The target is a thioesterase domain-containing protein from Planctomycetota.

Target sequence: MLDATRREAILQRSRTAPCVTALGLEFLEFDDGFCRLSARHDPRFDGVLPGFHGGMLANVADCVAWFAIATLNGPDETLVTSDLSVRYLAPCMTDVVANARVIKLGKTLCPVAIEMFDLSGKLVAVAQVTYFRVSD

Starting binder: SEEEEIRRRLEALRRRAKEWVEKNPDNDQLRRLLRNLEILIERGATPEEEHVEFLERKLEALIAKVESQ

The predicted pose of the binder on its target:
């Protein structure tokens, strides 16, 4: 179970993070190396076809990965995305729920695995995001 | 059946969400929930028990916020 002080620090940081507002993020669960959140499907950002645009799902994956890492290191460490890959499995017509789990908290690299579900529970995408931990 | 019960719960949830949206038309979170419920019903989705419970708890939390104003 995530330490209550750590959880509150992450939530406090999230209140001023533009990605939280822009993507309509709502935090559902934190645990050590884990974050579950929902993100708004905003039709203004749909792609050519109806539904949650793949690029916006990638954006959600990048964001939830950061919050999963913050459960281990706190919300104040500087992290930059090294790479992101997404496999799109089904159309998503609703908001999305994303589960992020840190694969390994390395000295420099922190890979994270993400699964994304529509609101009916259907798996719509899987992703991996790697963050660099930037010293000082 | 279990699927029929899930559908009935979603329909009841949509009707209740719609009532609260009508009373609170400027509440973005209520409108967001209603839109998702309508999509699920229109597409004939039958979520598992835990996913219906999630949506039900979401509505109750939003109602509690509105009532605490």
């Amino acid at each position: 179970m995530l330490d209550a002080t750590r959880r509150e620090a992450i939530l406090q940081r999230s209140r001023t993070a533009p990605c939280v507002t822009a993507l309509g993020l709502e935090f559902l669960e934190f645990d050590d190396g884990f974050c579950r959140l929902s993100a708004r499907h905003d039709p203004r950002f749909d792609g050519v076809l109806p539904g949650f645009h793949g690029g916006m799902l990638a954006n959600v994956a990048d964001c939830v990965a950061w919050f999963a890492i913050a459960t281990l290191n706190g919300p104040d460490e500087t992290l930059v995305t090294s790479d992101l890959s997404v496999r799109y499995l089904a159309p998503c017509m609703t908001d999305v729920v994303a589960n992020a789990r840190v694969i390994k908290l390395g000295k420099t690299l922190c890979p994270v695995a993400i699964e994304m579900f529509d609101l009916s529970g259907k798996l719509v995408a899987v992703a991996q995001v790697t963050y660099f931990r930037v010293s000082d | 059946s279990e699927e029929e019960e899930i559908r009935r719960r979603l329909e009841a949830l949509r009707r209740r969400a719609k009532e609260w949206v009508e009373k609170n038309p400027d509440n973005d979170q209520l409108r967001r929930l209603l839109r998702n419920l309508e999509i699920l019903i229109e597409r004939g989705a039958t979520p598992e028990e835990e996913h219906v419970e999630f949506l039900e708890r979401k509505l109750e939390a939003l109602i509690a916020k509105v009532e605490s104003q």

Every structure and outcome here is a computed prediction, and none rests on a measurement.

## Mutant 1: F54→L

Binder F54, in helix 3, rests against target L28. With leucine in its place, the design is inferior to the start by the score. L54 finds no lasting contact, probably because the smaller side chain falls short of the target in this pose.

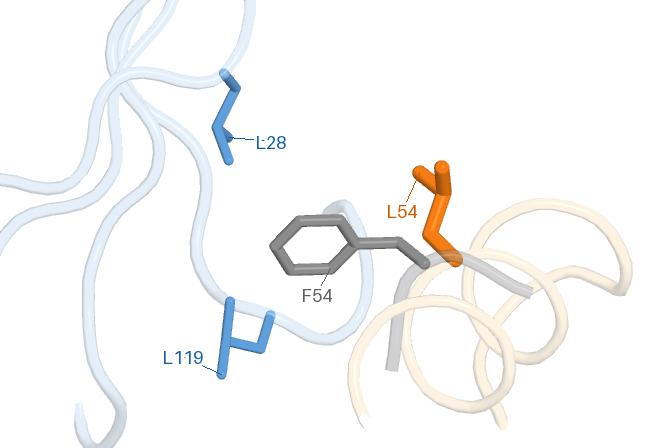
F54→L near target L28 and L119, with the old side chain gray, the new one orange and target residues blue. Here and below, any dashes link polar atoms that lie close in one sampled model; the discussion ignores those that don't recur across predictions.

## Mutant 2: R32→Q and R35→D

Both helix 2 arginines form salt bridges with target D95. Binder R32 also engages target G24, E26 and R40, while R35 hydrogen-bonds to target H41. The modelled interface deteriorates sharply. Q32 hydrogen-bonds to target D95 and the H41 backbone, but D35 holds nothing. Losing two positive charges and adding an acid near D95 may explain the result, though neither swap is isolated.

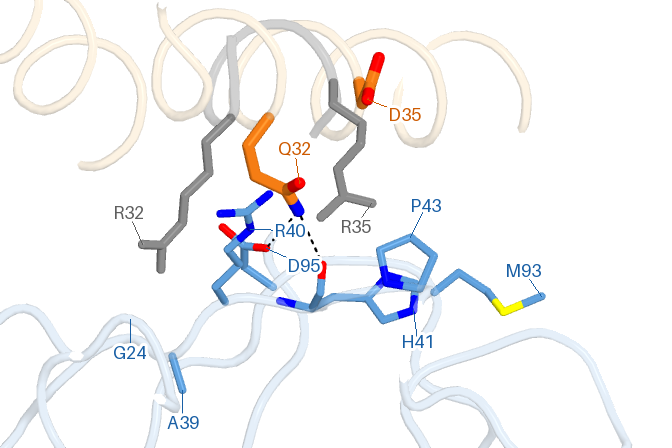
R32→Q and R35→D with target G24, R40, H41 and D95.

## Mutant 3: R32→T

Here binder R32, the partner of target E26 and D95, changes alone. The swap is expected to reduce affinity greatly. T32 hydrogen-bonds to target R40, but both salt bridges vanish, the binder shifts, and its Q29 lets go of E26. Threonine seems too short to replace arginine's links.

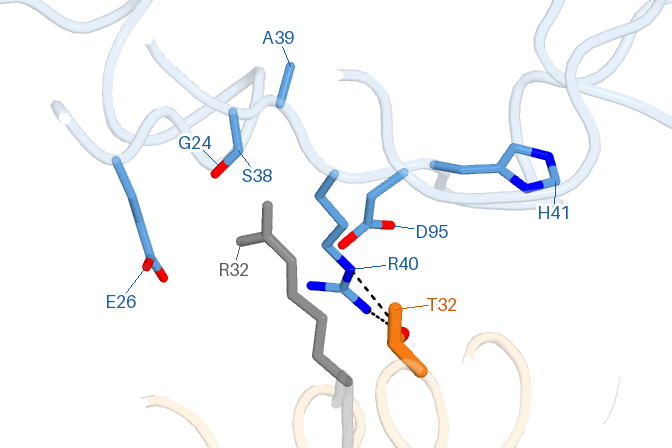
R32→T with target E26, R40 and D95.

## Mutant 4: P47→Y and H51→P

The binder's loop residue P47 touches target S120, and H51 in helix 3 touches target G121. Swapping both leaves the score about level, and the starting design is retained. Y47 and P51 both lie against S120, suggesting that this target loop accepts varied neighbors.

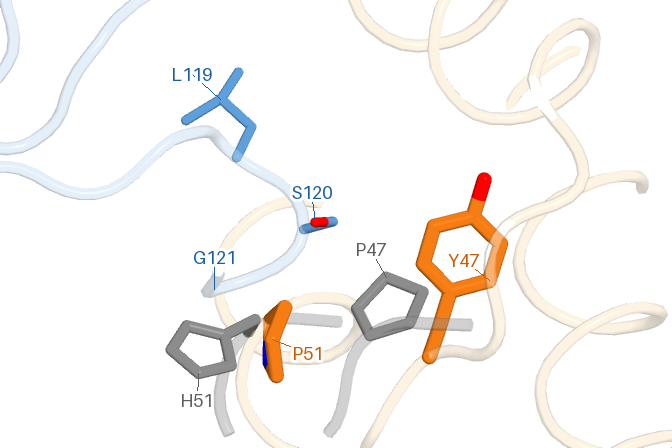
P47→Y and H51→P with target L119, S120 and G121.

## Mutant 5: R32→D and E48→F

Binder R32 bridges target E26 and D95, whereas loop residue E48 only grazes target S120. The pair is computed to be highly unfavorable. In a shifted pose, D32 pairs with target R40 but sits near the like charge of target D42, and F48 has no stable partner. Charge reversal among the target's acids is a plausible cause, although F48 may contribute.

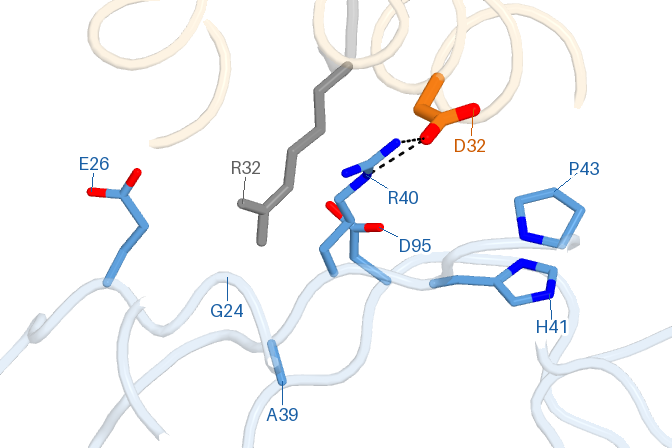
R32→D with target E26, R40 and D95.

## Mutant 6: E48→P and F54→L

Binder E48 skims target S120, and F54 leans on target L28. The modelled interface improves, and both swaps carry forward as the best design so far.

P48 meets target G121, L54 reaches L28, and binder H51 gains target V97. Binder R32 trades target G24 and E26 for a salt bridge with D42, and binder Q29 also loses E26. Since F54→L alone is unfavorable, proline appears to make the difference, perhaps by stiffening the loop that positions helix 3.

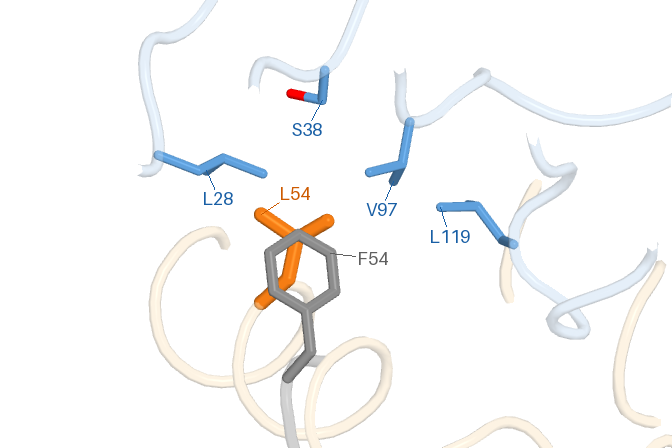
F54→L with target L28, S38, V97 and L119.

## Mutant 7: L54→R and K58→R

In helix 3, L54 and K58 now lie against target L28 and E26, respectively. By the score, the double mutant is far inferior to the best design so far. R58 forms a salt bridge with E26, but R54 leaves L28 and approaches target R36, and the binder moves. Exchanging a hydrophobic contact for charge repulsion likely outweighs the new bridge.

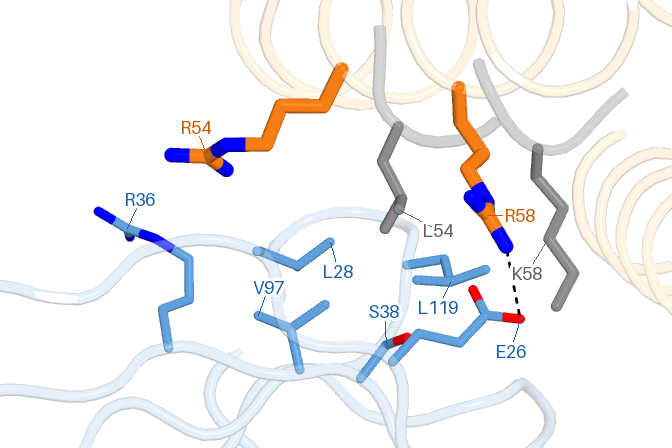
L54→R and K58→R with target E26, L28 and R36.

## Mutant 8: I39→L

Binder I39, in helix 2, sits against target M93 and T94. Leucine is expected to reduce affinity. It touches the same two residues, so the contacts do not explain the loss.

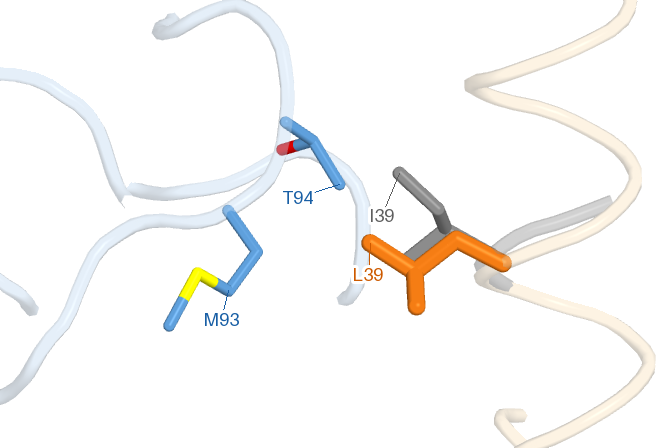
I39→L with target M93 and T94.

## Mutant 9: K58→Y

Tyrosine replaces the binder lysine that lies along target E26. The modelled interface deteriorates markedly. Y58 still touches E26, while binder I39 loses target M93. Removing a positive charge beside an acidic residue may be the cost, as may the ring's bulk.

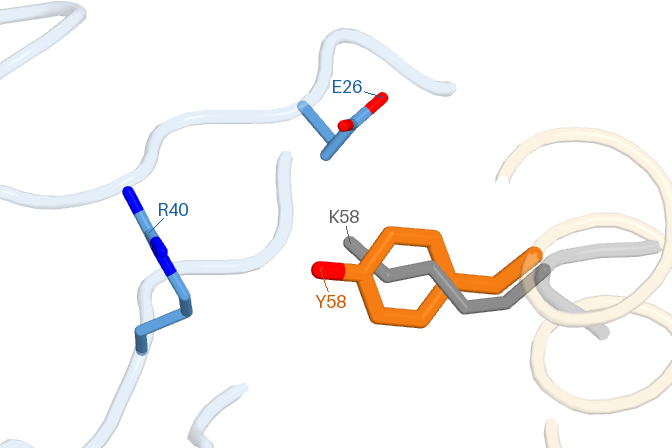
K58→Y with target E26 and R40.

## Mutant 10: L40→F

Binder L40, in helix 2, nestles against target L119 and S120. Phenylalanine is computed to be strongly unfavorable. The binder can no longer be placed reliably, so its contacts are unknown. The ring may be too large for the space leucine fills.

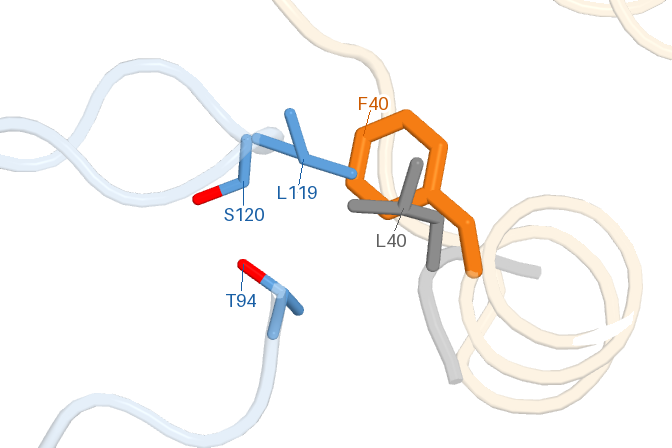
L40→F with target T94, L119 and S120.

## Mutant 11: N36→K and P47→V

Binder N36, in helix 2, hydrogen-bonds to the backbone and side chain of target D95 and touches L119, while binder P47 meets target S120. A large reduction in affinity is expected from these swaps. No trustworthy pose emerges. Losing asparagine's hydrogen bonds is a likely cause, but the valine's share cannot be separated.

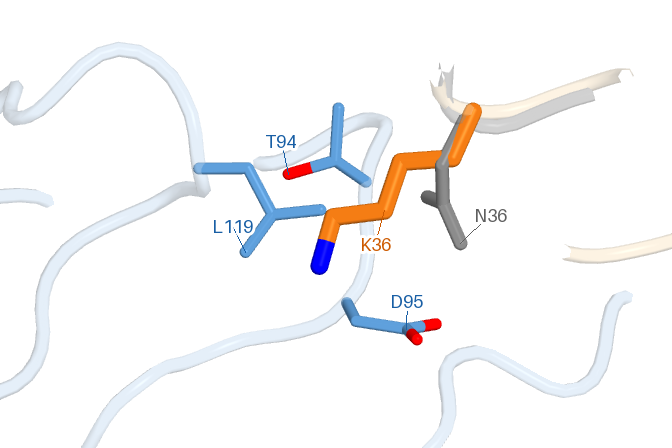
N36→K, laid onto the earlier design's pose, with target T94, D95 and L119.

## Mutant 12: E50→I

Binder E50, in helix 3, has no persistent contact with the target. Isoleucine is computed to be roughly neutral and is not kept. It rests on target R36, a contact that apparently adds little.

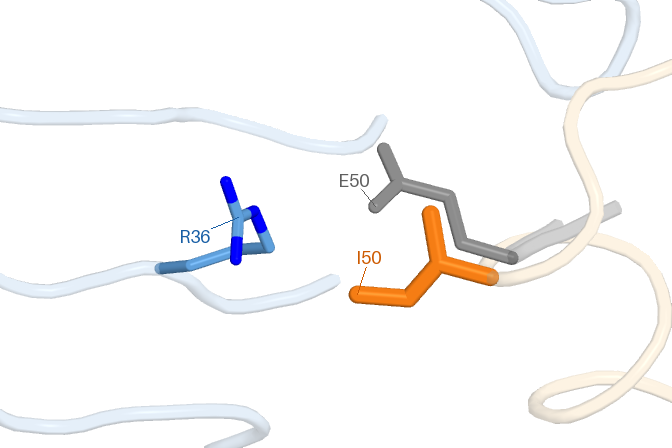
E50→I with target R36.

## Mutant 13: I39→E

An acid replaces the binder isoleucine that contacts target M93 and T94. The score hardly moves, and I39 stays. E39 keeps both contacts, perhaps through the carbon portion of its side chain, so a fully hydrophobic residue seems unnecessary here.

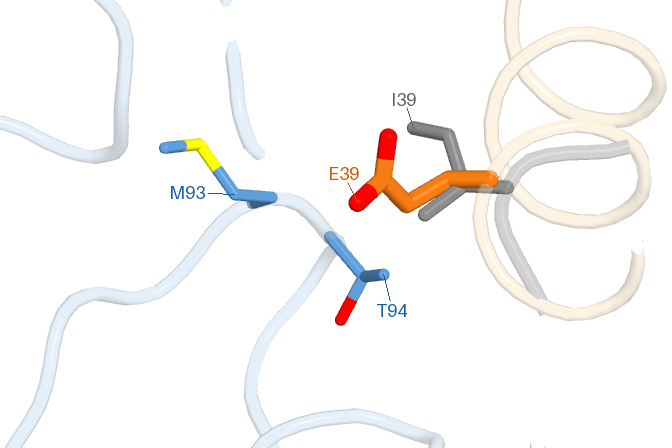
I39→E with target M93 and T94.

## Mutant 14: R43→Q and L54→F

Binder R43, in helix 2, lies on target M93, and L54 on target L28. Predicted affinity is essentially unchanged, and neither swap is adopted. Q43 only brushes target S120, while F54 covers target L28 and S38. Both effects may be small, or they may cancel.

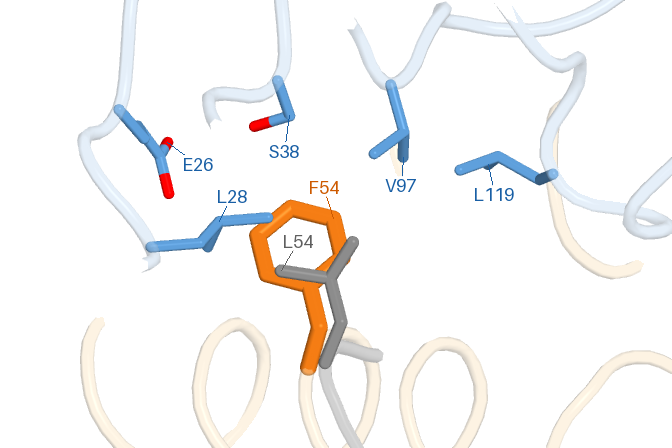
L54→F with target L28, S38 and V97.

## Mutant 15: R35→F

In the best design so far, R35 hydrogen-bonds to target H41. The phenylalanine mutant is inferior by the score. F35 makes only glancing contact with target M93, which binder I39 no longer touches. The ring's inability to supply the hydrogen bond probably matters.

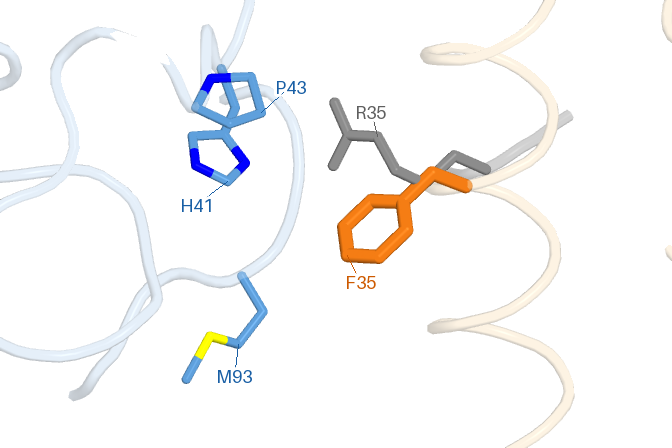
R35→F with target H41, P43 and M93.

## Mutant 16: R35→W and K58→Y

Aromatic residues replace binder R35, which bonds to target H41, and K58, which touches target E26. The modelled interface deteriorates severely, leaving no dependable pose. This fits the earlier losses with rings at each position, and K58→Y alone could account for much of it.

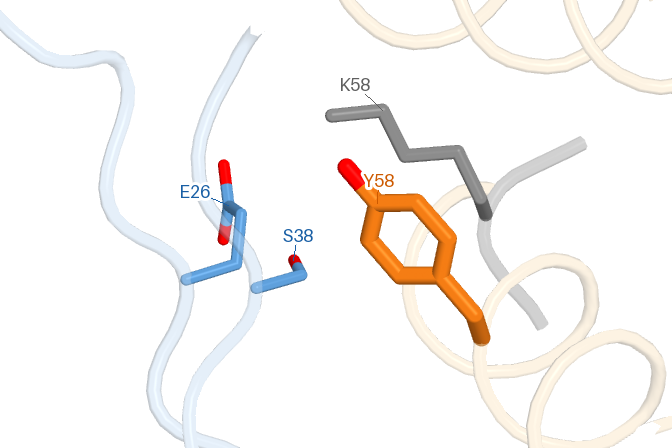
K58→Y with target E26 and S38.

## Mutant 17: R32→H

Binder R32 pairs with target D42 and hydrogen-bonds to the H41 backbone, but lies close to the positive target residues R40 and R44. Histidine is expected to enhance affinity, and this mutant becomes the best design so far.

H32 rests against target R40 and D95 and hydrogen-bonds to D95, while binder D28 gains a salt bridge with R40. A largely neutral ring plausibly relieves repulsion while reaching D95, which threonine and aspartate do not. Glutamine makes similar contacts in mutant 2, where R35→D obscures its effect.

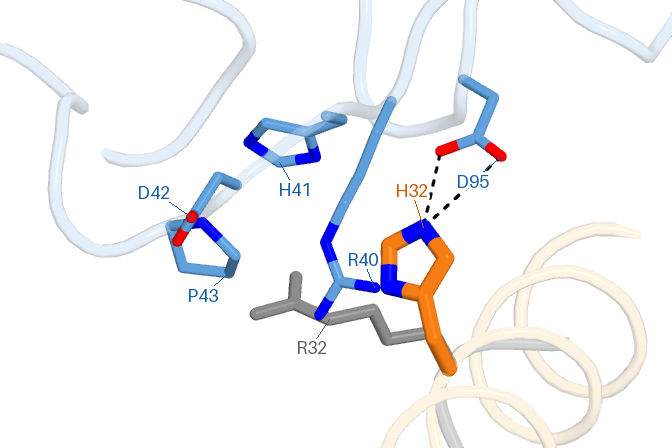
R32→H with target R40, H41, D42 and D95.

## Mutant 18: E50→D

This swap shortens binder E50, which lacks a regular target partner. The mutant is about equal by the score, and E50 remains. D50 scarcely reaches target R36, consistent with a peripheral position.

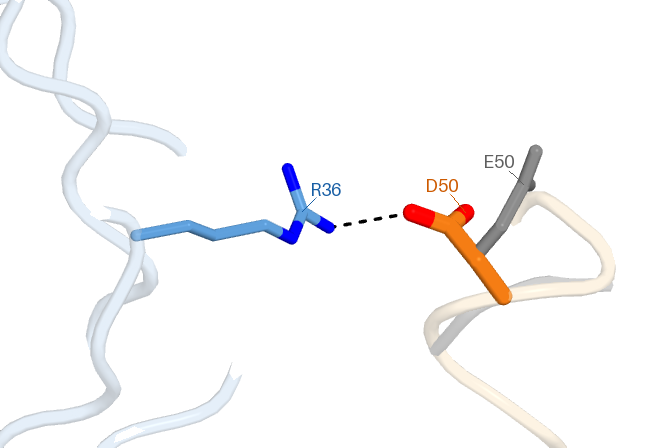
E50→D with target R36.

## Final design

The overall best is mutant 17, carrying R32→H, E48→P and F54→L. It is far superior to the start by the score, and its interface is predicted with confidence.

Final binder: SEEEEIRRRLEALRRRAKEWVEKNPDNDQLRHLLRNLEILIERGATPPEEHVELLERKLEALIAKVESQ

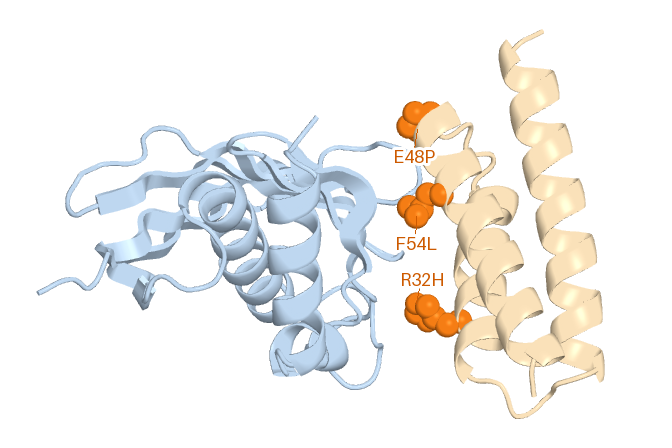
The final complex, with the target pale blue, the binder pale orange and side chains that differ from the start as orange spheres.

## What the predictions favor

The predictions favor polar side chains on binder helix 2 around target D95 and R40. Histidine at 32 and asparagine at 36 hydrogen-bond to D95, and aspartate at 28 pairs with R40. Lysine at 58 adds a salt bridge to D95 in the final model.

Beside this polar cluster, they favor close packing. Binder L40 meets target L119 and S120, prolines at 47 and 48 follow target S120 and G121, and binder H51 contacts target V97 and L119. Position 54 suits a hydrophobic residue against target L28, with leucine favored only alongside P48. Position 39 accepts isoleucine or glutamate more readily than leucine, and position 50 tolerates both swaps tried.

The binder changes they disfavor are threonine or aspartate at 32 and aromatic rings at 35, 40 or 58. Aspartate at 35, lysine at 36 and arginine at 54 also look best avoided, although these, like aspartate at 32, appear only in paired swaps.